A nanobody against a Prevotellaceae DUF3791 protein

The surface our nanobody covers is mostly helical, with a short stretch of loop, and it mixes acidic side chains, hydrophobic patches, a histidine and a pair of arginines. It belongs to a DUF3791 domain-containing protein from Prevotellaceae, and the sequence we use may be just one domain of that protein.

Here is the target: MDKIRYINMCITQFGKAFGMPSDMSFNYLKEHKALDFIDECYAAEHLLSLDDAIHDMLIISRRNGGTI

And here is the starting nanobody, a VHH of 126 residues: QVQLQESGGGLVQAGGSLRLSCAASERTSDIPAMGWFRQGPGKEREFAAAIRLLGGTTYYADSVKGRFTISRDNDKNTVYLQMNSLKPDDTAVYYCAAIGNPRRYDYSSASLYDYWGQGTQVTVSS

The predicted pose of the binder on its target:
Amino acid sequence: MDKIRYINMCITQFGKAFGMPSDMSFNYLKEHKALDFIDECYAAEHLLSLDDAIHDMLIISRRNGGTI
Amino acid sequence: QVQLQESGGGLVQAGGSLRLSCAASERTSDIPAMGWFRQGPGKEREFAAAIRLLGGTTYYADSVKGRFTISRDNDKNTVYLQMNSLKPDDTAVYYCAAIGNPRRYDYSSASLYDYWGQGTQVTVSS
Repeated sequence: MDKIRYINMCITQFGKAFGMPSDMSFNYLKEHKALDFIDECYAAEHLLSLDDAIHDMLIISRRNGGTI
Repeated sequence: QVQLQESGGGLVQAGGSLRLSCAASERTSDIPAMGWFRQGPGKEREFAAAIRLLGGTTYYADSVKGRFTISRDNDKNTVYLQMNSLKPDDTAVYYCAAIGNPRRYDYSSASLYDYWGQGTQVTVSS
């Protein structure tokens, strides 16, 4: 799976996990540096389970001002 | 800062079982992964098992695979190591450890764990 498709999948599934549409999920993850994280760490993150990757994005978001 | 407290160590006969616990001072949903390392007499510290705390993916050293099971209870902020079919070679101090940085992916490398418990002694008699 290429990087762009993987990142889009992460955005969508993060939104499903936390009850937000994909555009809100994108804005939340972008604002809280989680998209920068998944882009920088794609090589390792895409090898994890999706739940584990979403976990890492949640942790990064919380450390960067995220409230969920 | 994550503080880790191990419990459950002790003396057990070969072939027996023992369950170690590690309580974390922070929510385990805020910790990427936790694991267990051990150091036997005259040996270097070695990896035993690790677990991703939300997704639950587990990792084991070959020497314990099939005999040890790592699990978590995120409601109690606790990780467990169920040790079955114990051998004298399993005698060691067992350390609980936690990765604080989501950018660390080598769960078998002790140098990548930021937080450590004090250790609990497990002694397996023949």

Nothing here is measured: the structures are computed, and each effect comes from a model's rating of the predicted interface. Residues are numbered sequentially along each chain, without an antibody numbering scheme.

At the outset, the binder's CDR1 lies by the target's H55, I59 and R62, and CDR2 faces D52, H55 and D56. CDR3 stretches from the target's R63 across F37 to L48. Each step mutates the best design so far, which we call the template, and is judged against it. Mutated residues are always the binder's.

Step 1. We begin with S29→D in CDR1 and Y105→G in CDR3. S29 hydrogen-bonds through its backbone to the target's H55, while Y105 rests against A44, E45 and L48 and hydrogen-bonds to E45. The pair is predicted to be strongly deleterious, and the model cannot place the nanobody with confidence. Glycine offers neither the ring nor the hydroxyl, which is a plausible cause, though the aspartate may contribute.

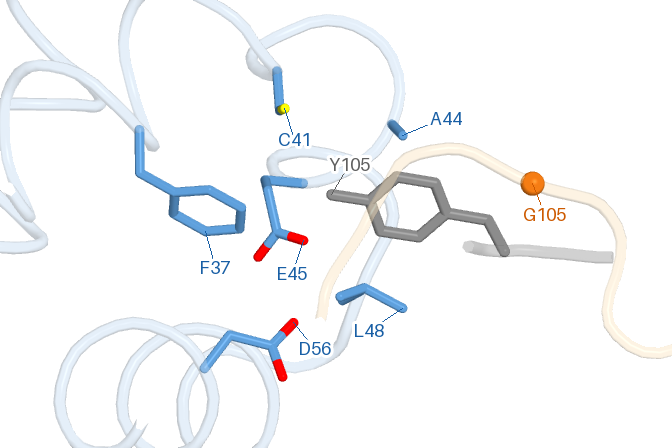
Y105→G near the target's A44, E45 and L48, with the old side chain in gray, the new one in orange and target residues in blue. The close-ups each come from a single predicted structure, whose polar contacts are dashed; some don't hold up in repeat predictions, and the text doesn't count them.

Step 2. Next comes R52→N in CDR2. This arginine lies against the target's D52, hydrogen-bonds to its backbone, and forms salt bridges with both D52 and D56. The prediction is sharply deleterious, with no reliable binding mode. Asparagine is short and uncharged, so it presumably cannot span and compensate two neighboring carboxylates.

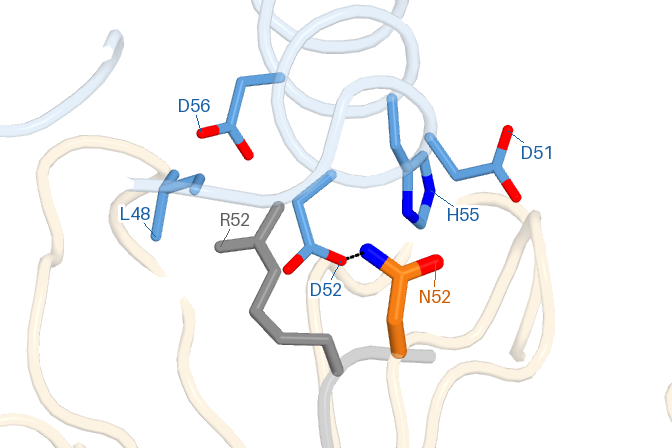
R52→N beside the target's D52, H55 and D56.

Step 3. Y59→M alters a CDR2 residue that only grazes the target's L48. This is predicted to be highly deleterious, and the docking becomes uncertain. So faint a contact does not explain the loss; perhaps the tyrosine supports the nanobody's own structure.

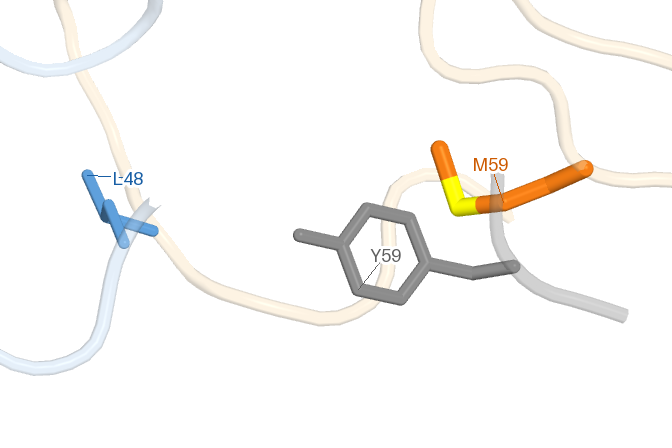
Y59→M with the target's L48.

Step 4. With S29→L, we change the serine whose backbone bonds to the target's H55. The mutation is predicted to be beneficial, and it enters the template. Leucine keeps the backbone bond. Elsewhere, the binder's R52 gains a hydrogen bond to H55, while its G55 loses a backbone bond to the target's D52. Since leucine adds no contact itself, a small shift in how the loops sit may be responsible.

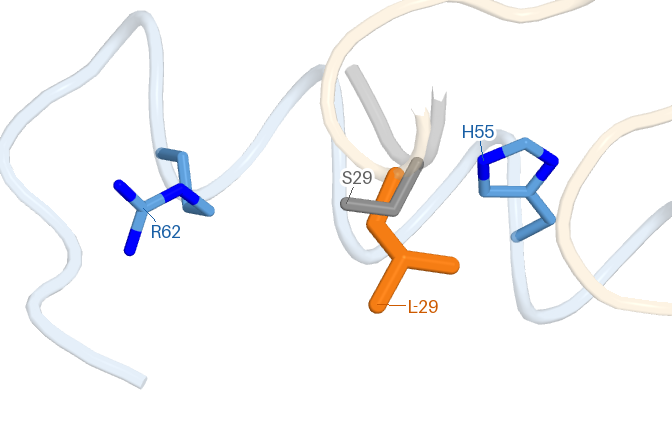
S29→L near the target's H55 and R62.

Step 5. Now we combine R27→N with R52→K. R27, in CDR1, sits close to the like-charged R62 of the target; R52 engages D52 and H55 and forms a salt bridge with D56. Together they are predicted to be severely deleterious, leaving no dependable complex. Any relief of repulsion is apparently outweighed. Lysine keeps the charge but lacks arginine's flat group of several hydrogen-bond donors, which may matter here, although we cannot separate the two mutations.

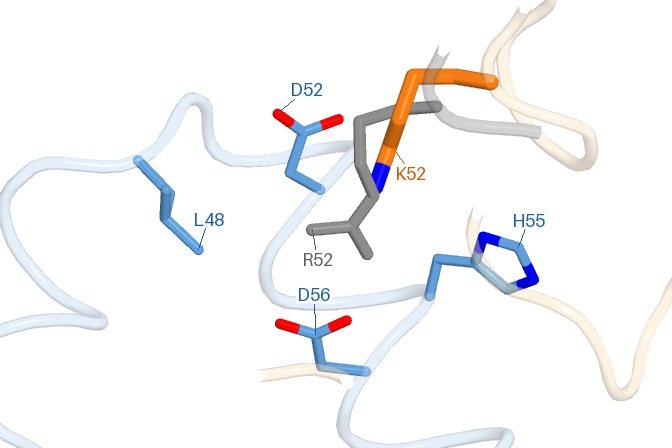
R52→K among the target's D52, H55 and D56.

Step 6. R52→N returns, this time with Y105→L. The arginine holds the target's D52, H55 and D56, and the tyrosine covers A44, E45 and L48. A strongly deleterious effect is predicted, again without a trustworthy placement. Leucine is hydrophobic but cannot hydrogen-bond to E45. Still, R52→N was damaging alone, so we learn little about the leucine.

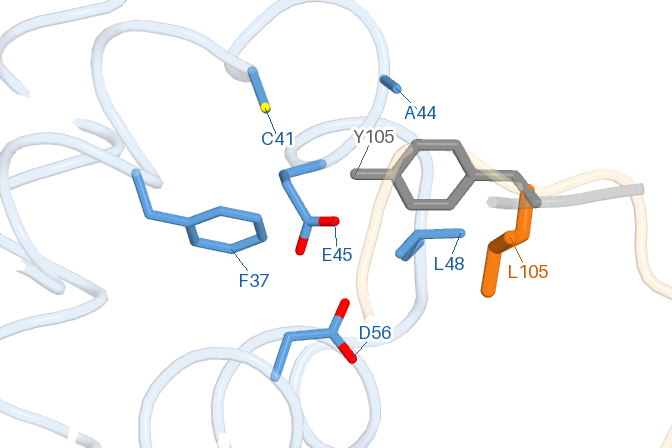
Y105→L against the target's A44, E45 and L48.

Step 7. T57→V, in CDR2, replaces a threonine that hydrogen-bonds to the target's D52. The change is predicted to be very deleterious, and the model no longer settles on a binding mode. Valine has almost the same shape, with a methyl in place of the hydroxyl, so the likely reason is the loss of a polar partner for that aspartate.

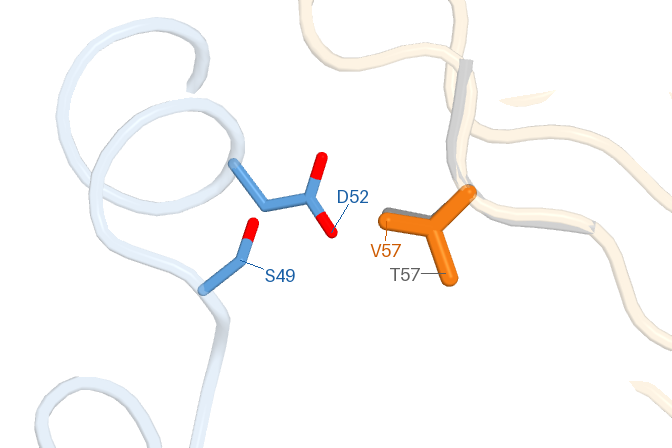
T57→V, laid onto the earlier design's pose, with the target's S49 and D52.

Step 8. Here we pair L29→N with Y59→W. L29 makes its backbone bond to the target's H55, and Y59 now just brushes D52. The combination is predicted to be heavily deleterious, with the nanobody's position in doubt. Either mutation could be responsible: one gives up the helpful leucine, and the other puts a larger ring at a position that has already proved sensitive.

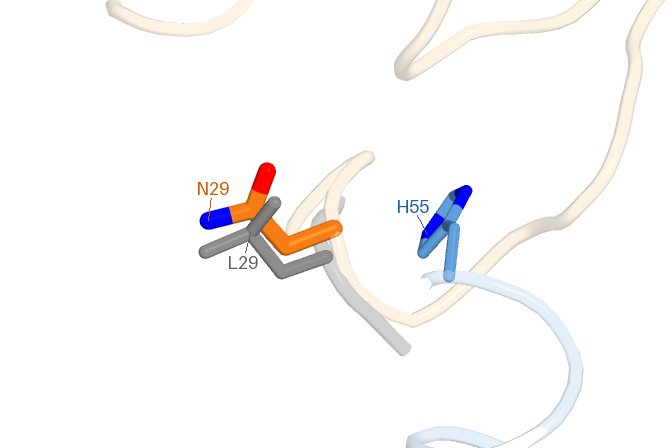
L29→N next to the target's H55.

Step 9. We try R52→K together with P102→I. R52 has its network with the target's D52, H55 and D56, while P102, in CDR3, nestles against D56 and I60. The predicted result is strongly deleterious, and no convincing complex emerges. Lysine may thin out the hydrogen bonds and isoleucine may loosen the loop, but neither is tested alone here.

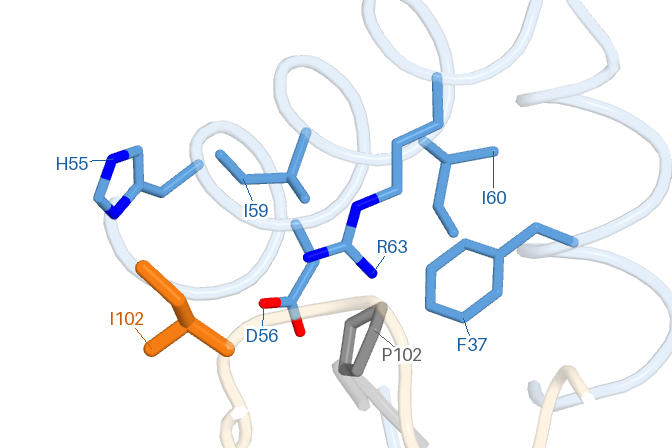
P102→I facing the target's F37, D56, I59 and I60.

Step 10. D30→Y changes the CDR1 aspartate that forms a salt bridge with the target's R62. On its own, this is predicted to be severely deleterious, and the placement is unreliable. Tyrosine is bulky and uncharged, so R62 probably loses its counter-charge while the binder's R27 remains close by.

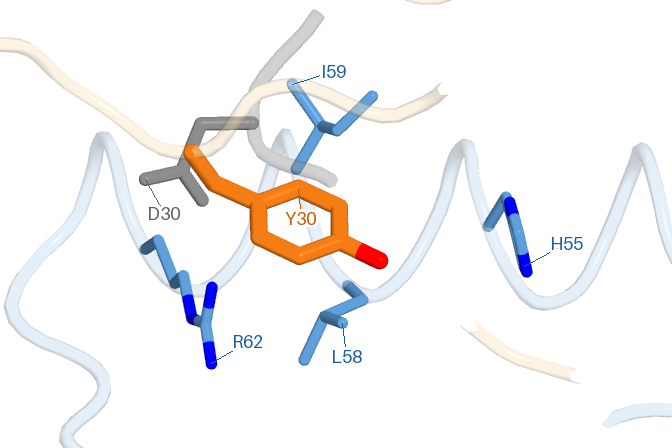
D30→Y near the target's H55, I59 and R62.

Step 11. N101→E concerns a CDR3 asparagine in only marginal contact with the target's R63. The prediction is beneficial, and we carry the glutamate forward. It forms a salt bridge with R63, and in CDR2, L54 gains packing against the target's I54 and a backbone bond to H55. A longer, negatively charged side chain plausibly suits this basic edge of the site.

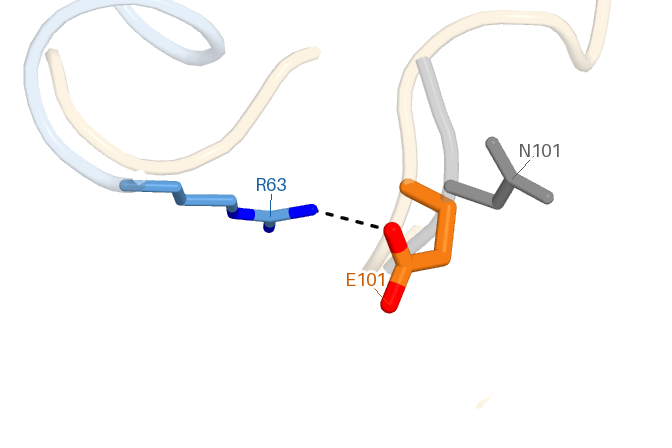
N101→E beside the target's R63.

Step 12. Next we make R52→V and G100→H. R52 binds the target's D52, H55 and D56, and G100, in CDR3, hydrogen-bonds through its backbone to R63. These are predicted to be highly deleterious together, yielding no credible docking. Valine cannot supply the arginine's polar bonds, and histidine may crowd the loop, though its share is unknown.

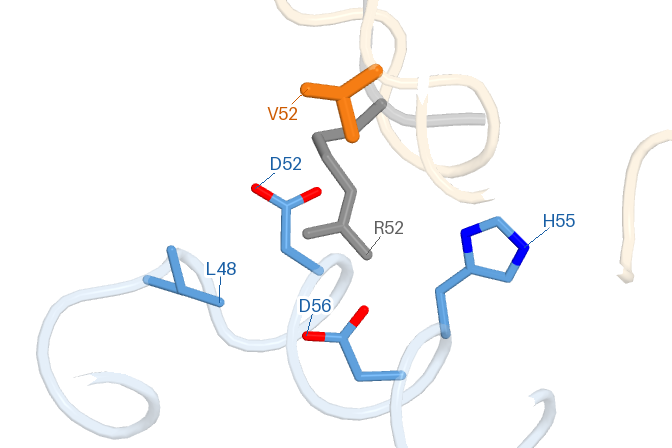
R52→V with the target's D52, H55 and D56.

Step 13. We now take P102→I by itself. In this template the proline lies against the target's F37, D56, I59 and I60. The mutation is predicted to be strongly deleterious. Isoleucine touches the same residues, but its CDR3 neighbors suffer: E101 loses its salt bridge with R63, and R103 comes away from F37. L54 also loses its backbone bond to H55. This suggests that proline's ring sets a loop shape that other contacts depend on.

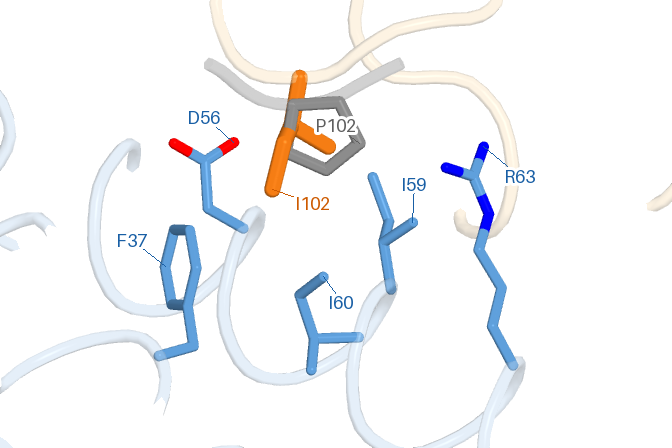
P102→I against the target's F37, D56, I59 and I60.

Step 14. We introduce I31→L in CDR1 and L112→E in CDR3. I31 lightly touches the target's H55 and I59, and L112 has no consistent contact with the target. This pair is predicted to be beneficial, and both join the template. L31 makes a backbone hydrogen bond to H55, while E112 still has no regular partner. The binder's R52 regains its salt bridge with the target's D52, and D30 stops packing against R62 but keeps their salt bridge. Leucine, branching farther from the backbone, may let CDR1 settle better, but we cannot credit either mutation alone.

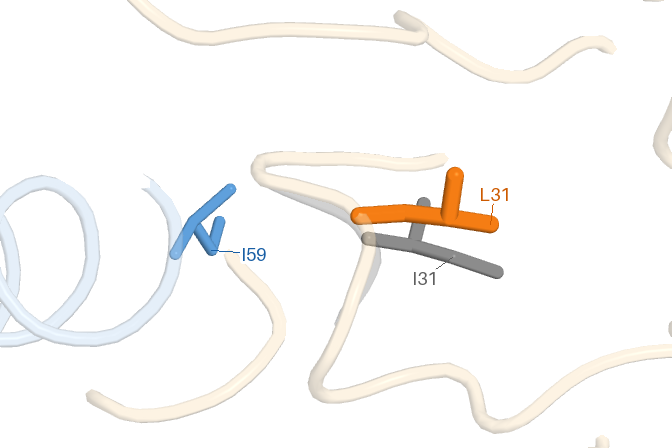
I31→L near the target's I59.

Step 15. L31→N and P32→D change adjacent CDR1 residues. L31 has its backbone bond to the target's H55, and P32 leans on I59. The prediction is steeply deleterious, with no well-defined binding mode. A charged aspartate is probably a poor partner for isoleucine, and either substitution could reshape the loop.

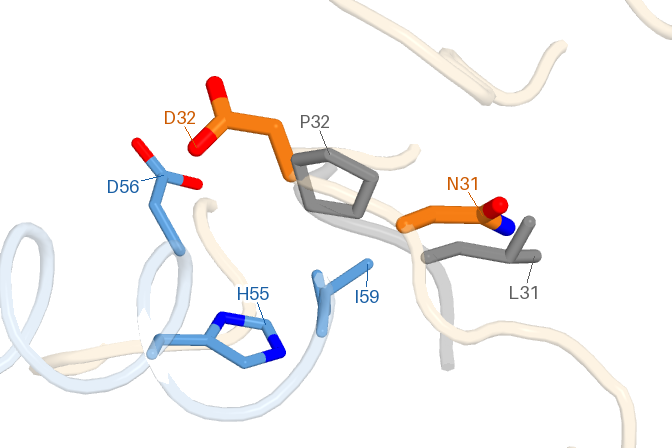
L31→N and P32→D, laid onto the earlier design's pose, with the target's H55, D56 and I59.

Step 16. Y59→S shortens the tyrosine that skims the target's D52. This is predicted to be very deleterious. Serine makes no lasting target contact, and over in CDR3, R103 loses its salt bridge with E40. Methionine, serine and, in a pair, tryptophan all fare badly here, which hints at a structural role for tyrosine that the direct contacts do not reveal.

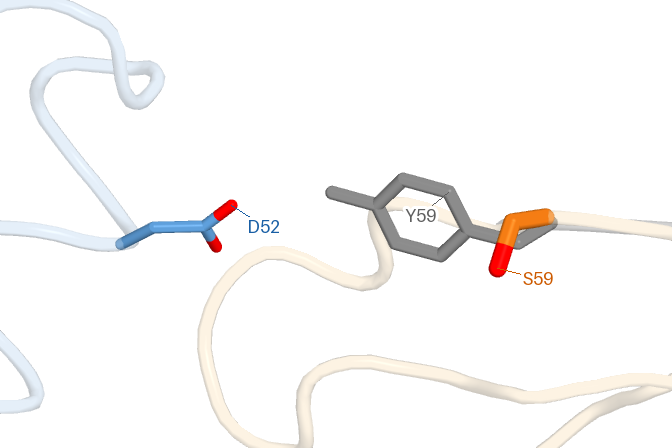
Y59→S with the target's D52.

Step 17. P102→F puts an aromatic ring in place of the proline that contacts the target's F37, D56, I59 and I60. A strongly deleterious effect is predicted. Phenylalanine keeps those partners, yet R103 loses both its packing on F37 and its salt bridge with E40, and L31 loses its backbone bond to H55. As with isoleucine, added hydrophobic bulk seems no substitute for proline's compact, constrained shape.

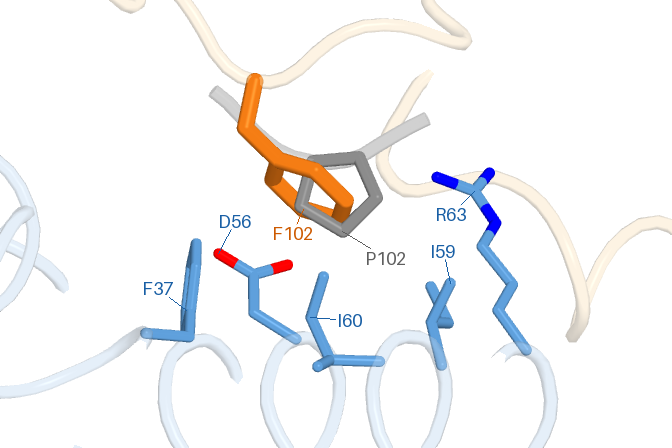
P102→F facing the target's F37, D56, I59 and I60.

The best design is therefore the one from step 14, carrying S29→L, I31→L, N101→E and L112→E. It is predicted to be far better than the start, and its interface is modelled with confidence.

Here is its sequence: QVQLQESGGGLVQAGGSLRLSCAASERTLDLPAMGWFRQGPGKEREFAAAIRLLGGTTYYADSVKGRFTISRDNDKNTVYLQMNSLKPDDTAVYYCAAIGEPRRYDYSSASEYDYWGQGTQVTVSS

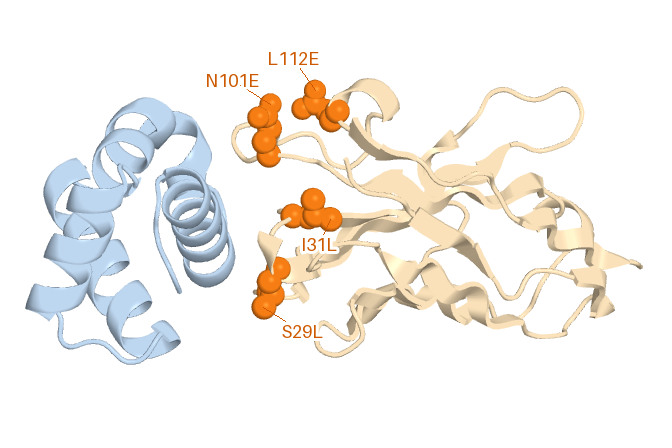
The whole final complex, with the target in pale blue, the binder in pale orange and side chains that differ from the start as orange spheres.

So what does this target want from a binder? At its acidic D52 and D56, the predictions favor an arginine at binder position 52, with the hydroxyl of T57 alongside. Its H55 takes backbone hydrogen bonds from binder positions 29, 31 and 54, all leucines in the best design. Its R62 calls for a counter-charge from D30. Near its R63, where G100 makes a backbone bond, glutamate is favored at 101, although that salt bridge is not among the final model's established contacts.

For the target's hydrophobic patch of F37, I59 and I60, the predictions favor proline at 102. P32 on I59, R103 by F37, C41 and E40, and Y105 over A44, E45 and L48 complete the interface, though P32 and Y105 are only changed in pairs and R103 is never changed.

The predictions argue against replacing R52, removing the hydroxyl at 57, trading D30 for a neutral ring, or enlarging P102. They also favor keeping Y59, which appears to matter even though it hardly reaches the target.